Biochemist: The target is the response regulator Rcp1 from Chloroflexota: MVTGKWRILVVEDDSDGQEVMATLLGHLNIATDIASDASEAEQFLSQSGDAYSAAIIDLALPDKDGWQVLAGILANPQTASLPCIAVTAFHTSKLREDAILAGFKAYFPKPIDGTRFLRELESIL

The starting design is a 64-residue minibinder: MKKLSRRERRRARRIRKLSDVARMLARYSKETGSLDDAKEFLEQLKDPEDKEAFLKYFEKFLNQ

Folding the sequences together gives this model.
């Protein structure tokens, strides 16, 4: 059986953040689609939502926020089981708790600890 | 229009990111009924220009 064909949607508007994610996911040979805002993420999900193994979502996006992206994923039965991971450059103690309560499986403040991130991602996939 | 330098491009990206955070924290503050997280974030910013940009966008989005 051939395994390791994971596909992840990355929702991130900053080009440096996109490159960090592409590099980290490349270590695990994970195929990556990059959405630069919530509207583009919604397009990817409507076209191929069942193909994704996880979504990595920046909480601060230009058109909506990552909370709204998550809510849309959870409200759609086609994507409701998709594990979602929050990333943010702007951490407060309350934001992490609320992200987990909202349904994110994990939460990572930037700068991302690559070793910890990959370890937790593998546990989620 | 003149081509932006590397330093100017980094600043523009930073300001856009502050706008994104301001949008998120404004909606979050309205839903929670509290400005505490926005105040905590503002205190983390060290550059006065970043503080000014954040506050401008935060008040804009708070009033939407």
């Amino acid at each position: 059986m051939v395994t390791g064909k994971w596909r992840i949607l990355v929702v991130e508007d900053d080009s440096d953040g996109q490159e960090v994610m592409a590099t980290l996911l490349g270590h695990l040979n994970i195929a990556t689609d990059i959405a630069s805002d919530a509207s583009e993420a919604e397009q990817f999900l409507s076209q191929s939502g069942d193909a994704y193994s996880a979504a990595i979502i920046d909480l601060a996006l230009p058109d909506k926020d990552g909370w709204q992206v998550l809510a849309g994923i959870l409200a759609n039965p086609q994507t409701a089981s998709l594990p979602c991971i929050a990333v943010t450059a702007f951490h407060t103690s309350k934001l992490r708790e609320d992200a987990i309560l909202a349904g994110f499986k994990a939460y990572f403040p930037k700068p991302i600890d690559g070793t910890r991130f990959l370890r937790e991602l593998e546990s989620i996939l | 229009m003149k081509k932006l330098s590397r330093r100017e491009r980094r600043r523009a990206r930073r300001i856009r990111k502050l706008s994104d955070v301001a949008r998120m924290l404004a909606r979050y503050s309205k839903e929670t009924g509290s400005l505490d997280d926005a105040k905590e974030f503002l205190e983390q910013l060290k550059d006065p220009e970043d503080k000014e940009a954040f506050l401008k966008y935060f008040e804009k989005f708070l009033n939407q």

Where do they meet?

Structural biologist: All the structures, gains, losses and neutral effects here are computational estimates, not measurements. The binder's first helix runs from the target's acidic D13/D14 loop, along its L59–D65 loop, to W67, L95 and D98. The second helix lies against target F90, H91 and T92.

Biochemist: Is this binder improved by K17A/F41Q?

Structural biologist: It appears not; predicted binding worsens greatly. Binder K17, in the first helix, forms salt bridges with target D13 and D58, while F41, in the second, rests on target F90. The variant cannot be placed reliably, and this step does not separate the two replacements.

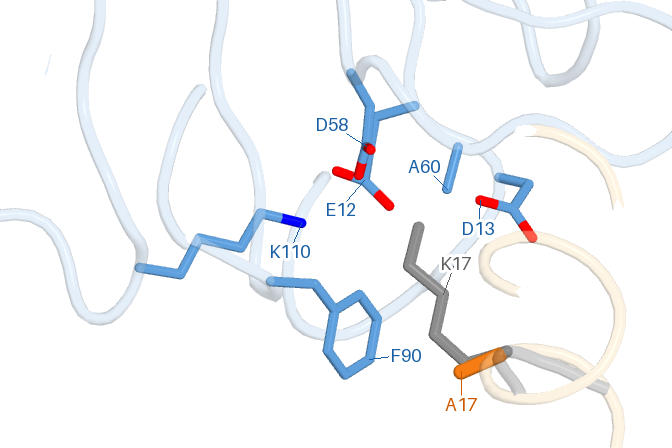
K17A overlaid on the earlier pose, with the old side chain gray, the new one orange and target residues, including D13, D58 and F90, blue. Here and below, any dashes link polar atoms that lie close in one sampled model; the description keeps to bonds found in a majority of the models.

Biochemist: Would D20N be preferred over the running best?

Structural biologist: No, the starting design is predicted to bind far better. Binder D20, in the first helix, lies against target A60, L61 and P62. Removing its charge near target D13 might seem helpful, yet no dependable pose emerges, and the contacts don't explain why.

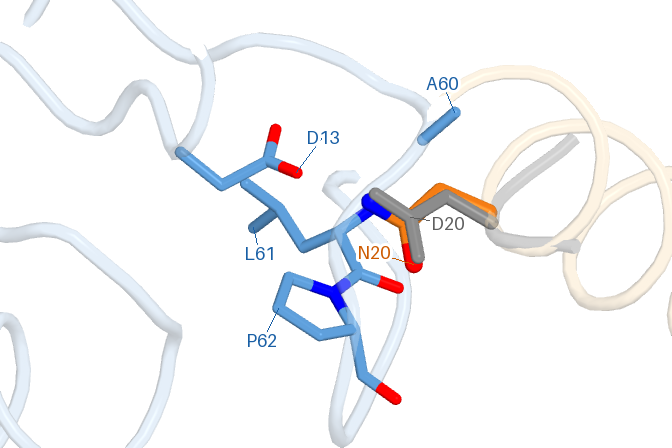
D20N on the earlier pose, beside target D13, A60, L61 and P62.

Biochemist: Is binding diminished with K17A alone?

Structural biologist: Yes, sharply, in the prediction, and the placement is uncertain. Alanine can make neither lysine's salt bridges nor its hydrogen bond to the target's A60 backbone. These apparently outweigh any repulsion from target K110.

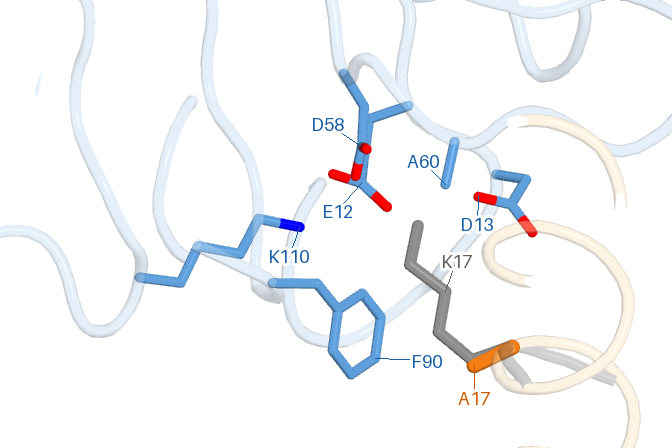
K17A on the earlier pose, near target D13, D58, A60 and K110.

Biochemist: Is complex formation favoured or disfavoured by R13Q?

Structural biologist: Disfavoured, as modelled. Binder R13, in the first helix, pairs with target D14. Neutral glutamine cannot keep that salt bridge, a plausible cause, although the variant's geometry is unresolved.

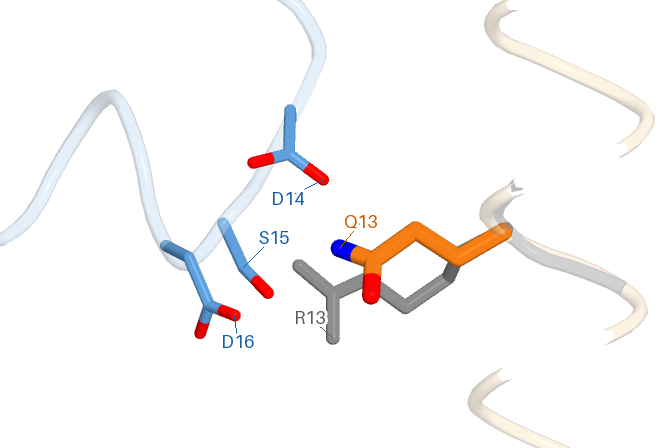
R13Q on the earlier pose, beside target D14, S15 and D16.

Biochemist: What do you predict for Q44K?

Structural biologist: Probably much weaker engagement. Binder Q44, in the second helix, hydrogen-bonds to the backbone of target H91. Lysine is longer and charged and may fit poorly there, but there is no trustworthy pose to check.

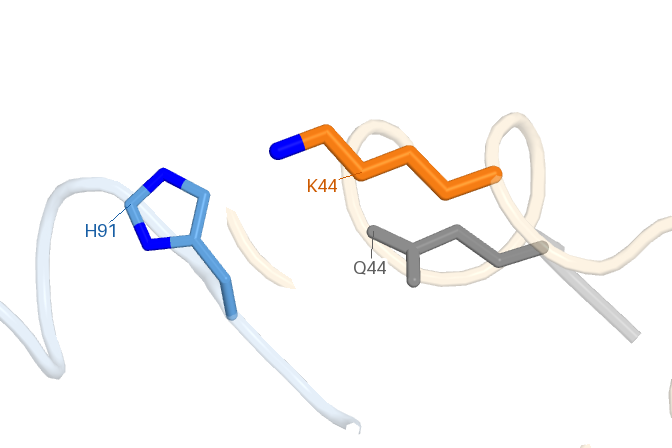
Q44K beside target H91.

Biochemist: Is the binder improved by D20G/E40D?

Structural biologist: It appears not; computed binding worsens, with no clear placement. Glycine removes the binder side chain lying along target A60–P62 and can loosen a helix. E40D shortens a second-helix residue that touches target T92. Either could be responsible.

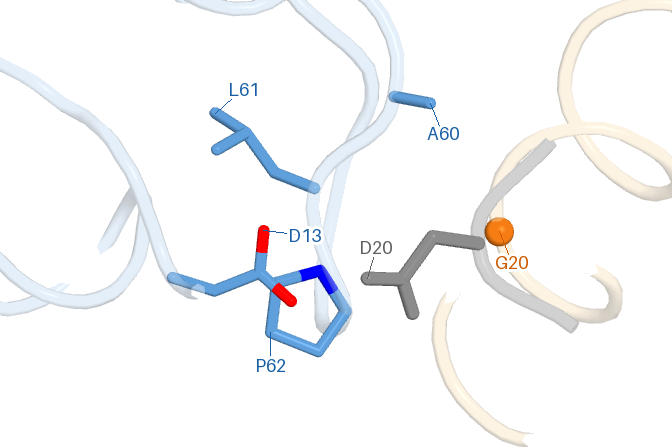
D20G with target D13, A60, L61 and P62.

Biochemist: Would Y28F/Q44E be preferred over the running best?

Structural biologist: No; neither is predicted to bind better, so the starting design stays. Binder Y28, in the first helix, contacts target W67, L95 and D98 and hydrogen-bonds to D98; phenylalanine keeps only W67. Binder E44 loses the backbone bond and merely grazes target H91 and T92. New contacts elsewhere, such as binder L18 against target F90, may compensate.

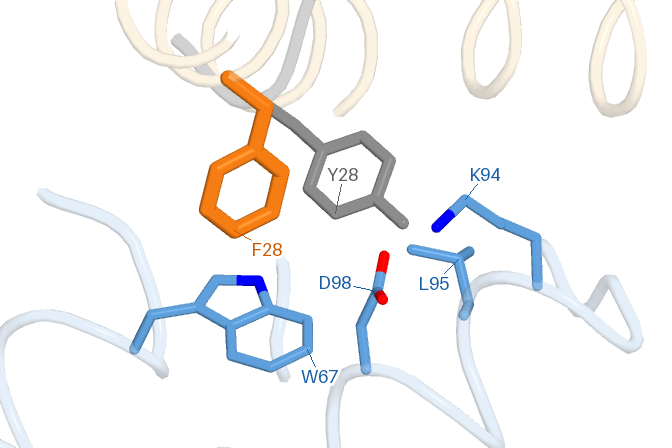
Y28F among target W67, K94, L95 and D98.

Biochemist: Is binding diminished in the K17R variant?

Structural biologist: Yes, it is expected to be, and the pose is uncertain. Arginine keeps the positive charge, so charge alone seems insufficient. Lysine's compact tip may fit better among target D13, D58 and A60.

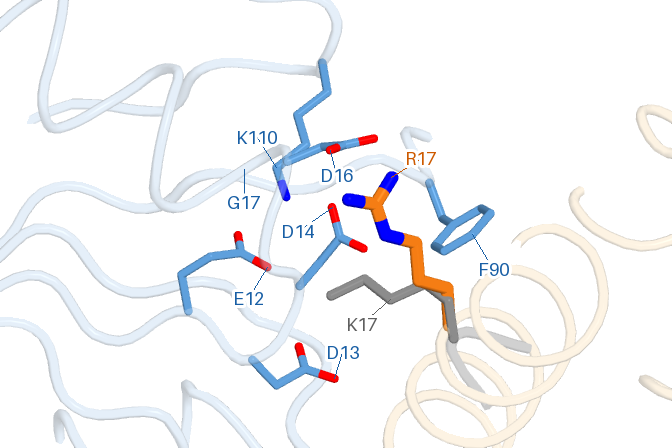
K17R on the earlier pose, near target D13, D14, F90 and K110.

Biochemist: Does R23K/R27H favour or disfavour the complex?

Structural biologist: It is predicted to disfavour it strongly. In the binder's first helix, R23 hydrogen-bonds to the target's P62 backbone, while R27 pairs with target D65 and leans on Q68. Both replacements shorten the reach, and histidine is mostly neutral. Those links may break, though no reliable structure shows it.

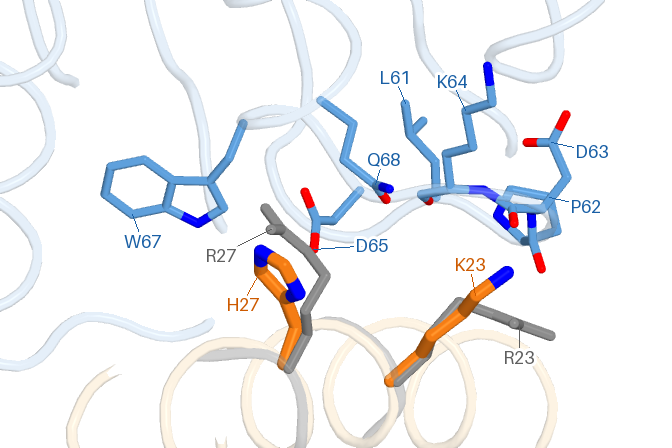
R23K/R27H on the earlier pose, along target P62, D65 and Q68.

Biochemist: Predict the consequence of K17R/T32Y.

Structural biologist: Probably weaker engagement, with no settled pose. Binder T32, in the first helix, only brushes target K94. K17R was unfavourable alone, and adding tyrosine does not rescue it.

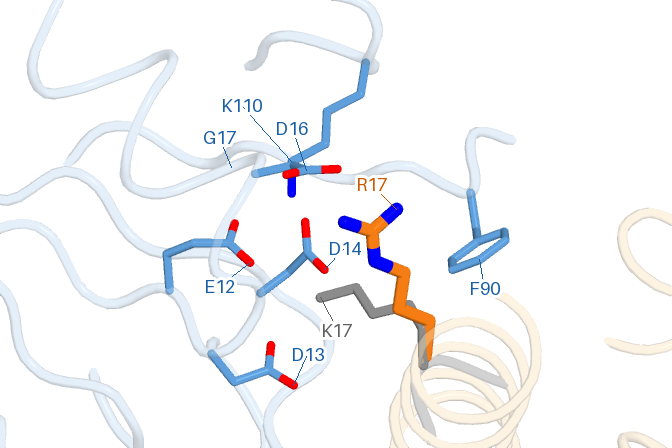
K17R on the earlier pose, with target E12, D13, D14 and D16.

Biochemist: Is the binder improved by R13K/Y28R?

Structural biologist: It appears so; predicted binding improves, making this the running best. Binder K13 keeps the salt bridge to target D14 and adds one to D16. Binder R28 still lies against target W67, L95 and D98, but forms a salt bridge with D98 where tyrosine offered a hydrogen bond. Both suit an acidic surface, and neither can be credited alone.

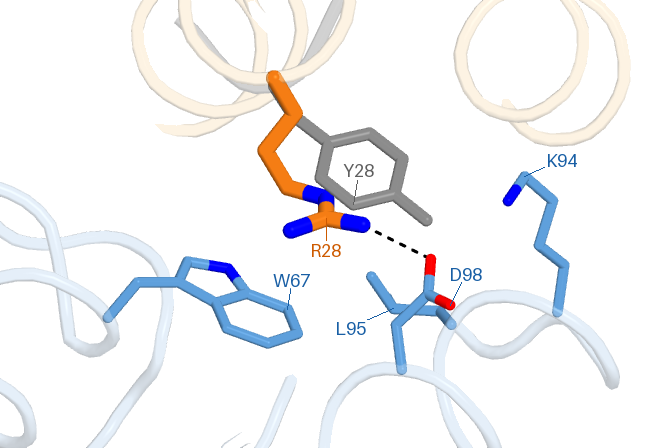
Y28R among target W67, K94, L95 and D98.

Biochemist: Would adding K17A be preferred over this running best?

Structural biologist: No, the running best is modelled to bind far better. The binder shifts to a different pose, with A17 against target F90 and lysine's links to D13, D58 and A60 gone. That suggests K17 helps position the helix.

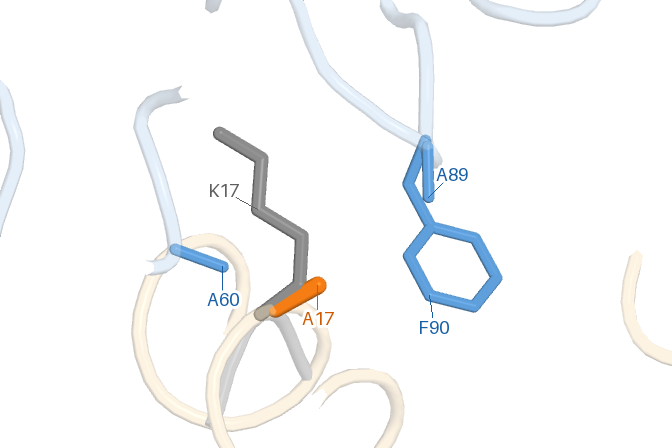
K17A with the old binder laid onto the new pose, near target A60, A89 and F90.

Biochemist: Is binding diminished by V21H?

Structural biologist: No; it is predicted to be enhanced, and H21 is carried forward. In the binder's first helix, valine touched target F90, whereas the larger, more polar histidine meets A60. Binder K17 loses its bonds to target D58 and A60, so the contacts don't readily explain the gain.

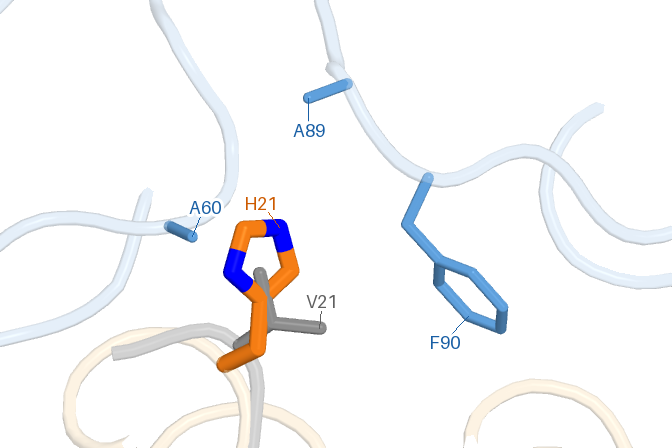
V21H beside target A60, A89 and F90.

Biochemist: Is complex formation favoured or disfavoured by F41H?

Structural biologist: Disfavoured, by the prediction, so it is dropped. Both rings at binder position 41 contact target F90. Histidine may make a poorer partner for that ring, but the contacts show no clear cause.

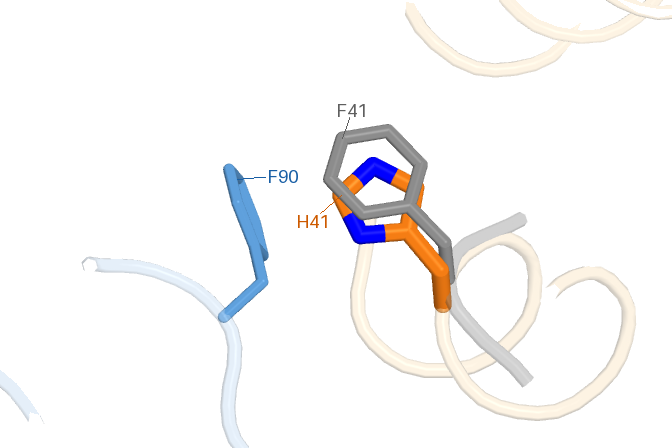
F41H beside target F90.

Biochemist: What do you predict for D20N on the present design?

Structural biologist: Probably stronger engagement, and it joins the running best. Binder D20 sat near the like charge of target D13. Asparagine instead hydrogen-bonds to D13 and the A60 backbone, and touches P62 as well as A60 and L61. Trading repulsion for hydrogen bonds plausibly helps. The same replacement fared badly in the starting design, so its value seems to depend on some combination of R13K, Y28R and V21H.

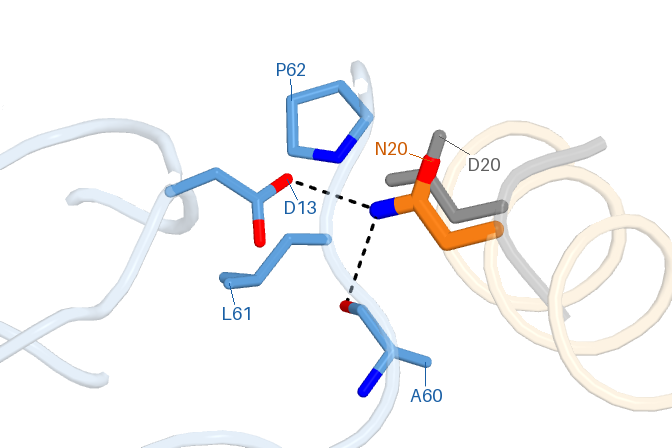
D20N with target D13, A60, L61 and P62.

Biochemist: Is the binder improved by K17M/R27P?

Structural biologist: It appears not; modelled binding falls steeply, and the placement becomes unreliable. Binder K17 by now lies against target D14 and F90, and methionine removes its charge. Proline forfeits binder R27's salt bridge to target D65 and may distort the helix. Their shares of the loss are unknown.

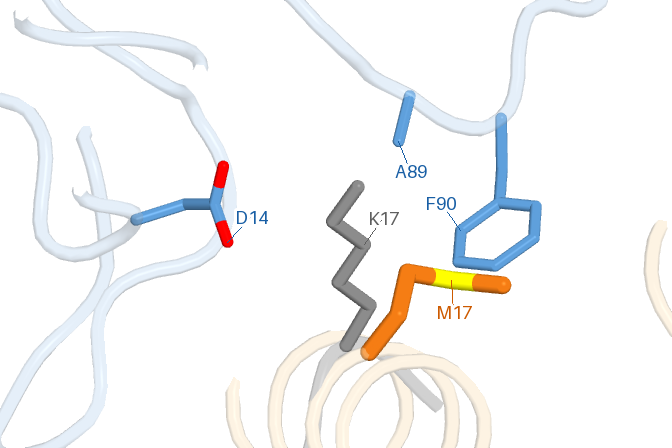
K17M on the earlier pose, near target D14, A89 and F90.

Biochemist: Would F41Q/E59K be preferred over the running best?

Structural biologist: Yes, it is predicted to bind better, and both replacements are kept. Binder position 41 trades target F90 for the more polar T92, and binder K17 gains a salt bridge to target D14. Position 59, in the binder's third helix, has no lasting target contact before or after, though its charge reversal could suit an acidic target from a distance. This step isolates neither effect.

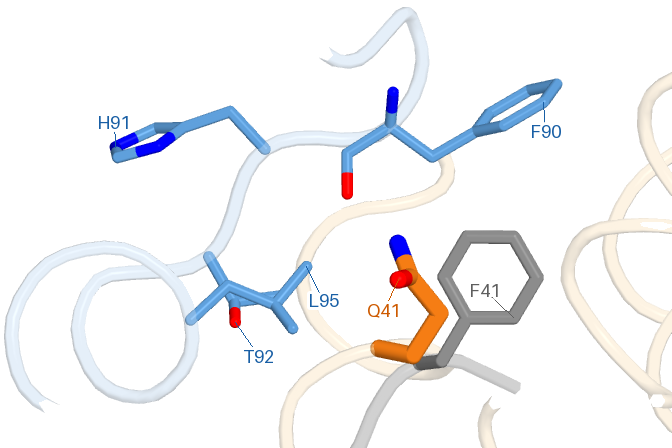
F41Q among target F90, H91, T92 and L95.

Biochemist: Is binding diminished in the E40F variant?

Structural biologist: Yes, as computed, so E40 stays. In the running best, this binder glutamate touches target T92 and hydrogen-bonds to the backbone of S93 and K94, at the start of a helix, where a carboxylate is often welcome. Phenylalanine contacts target F90 and T92 but cannot make those bonds, which probably matter more.

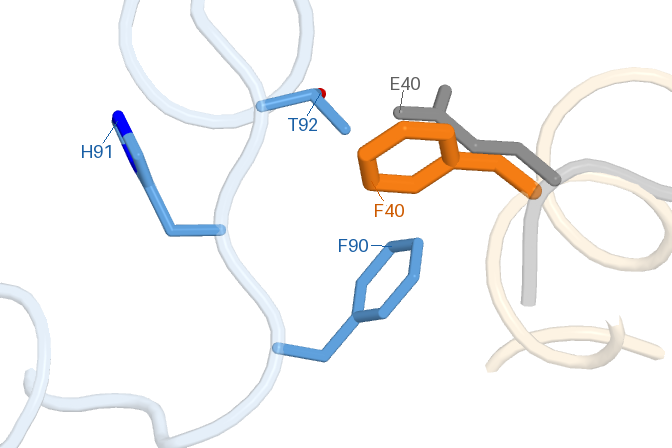
E40F with the old binder laid onto the new pose, beside target F90, H91 and T92.

Biochemist: Does L18A/L25K favour or disfavour the complex?

Structural biologist: It heavily disfavours it in the prediction, leaving no convincing pose. In the binder's first helix, L18 rests on target F90 and L25 skims target L95. Trimming one leucine and charging the other could weaken the interface or the binder's own core.

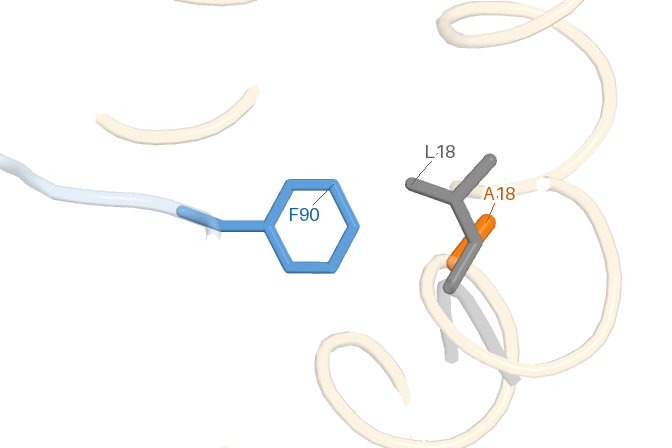
L18A on the earlier pose, beside target F90.

Biochemist: Which design comes out best overall?

Structural biologist: The one carrying R13K/D20N/V21H/Y28R/F41Q/E59K. It is predicted to bind far better than the start, with a confidently modelled interface: MKKLSRRERRRAKRIRKLSNHARMLARRSKETGSLDDAKEQLEQLKDPEDKEAFLKYFKKFLNQ

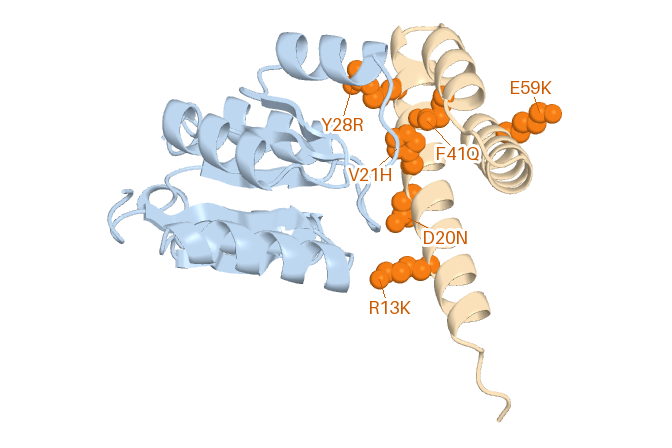
The final complex, with the target pale blue, the binder pale orange and side chains that differ from the start as orange spheres.

Biochemist: What does this target want from a binder?

Structural biologist: The predictions favour a first helix that lines positive side chains up with the target's acids: lysines at 13 and 17 for target D14, the former also reaching D16, and arginines at 27 and 28 for target D65 and D98. Binder R23 adds hydrogen bonds to the target's L61 and P62 backbone. They also favour histidine at binder position 21, and asparagine at 20, though the latter only in the later background.

The target's aromatic residues stay covered, F90 by binder residues including L18, H21 and L45, and W67 by M24 and R28. On the second helix, the favoured face is polar: binder E40 bonds to the target's S93 and K94 backbone, D37 pairs with target K94, and Q41 and Q44 meet target T92. The case for K13, R28 and Q41 rests on paired replacements.

The predictions argue against alanine or arginine at binder position 17, glutamine at 13, phenylalanine at 40, histidine at 41 and lysine at 44. The pairs D20G/E40D, R23K/R27H, K17M/R27P and L18A/L25K are disfavoured too. Positive charge seems to help where its reach and shape fit the site, and a replacement rejected in one background can be worth revisiting once its neighbours change.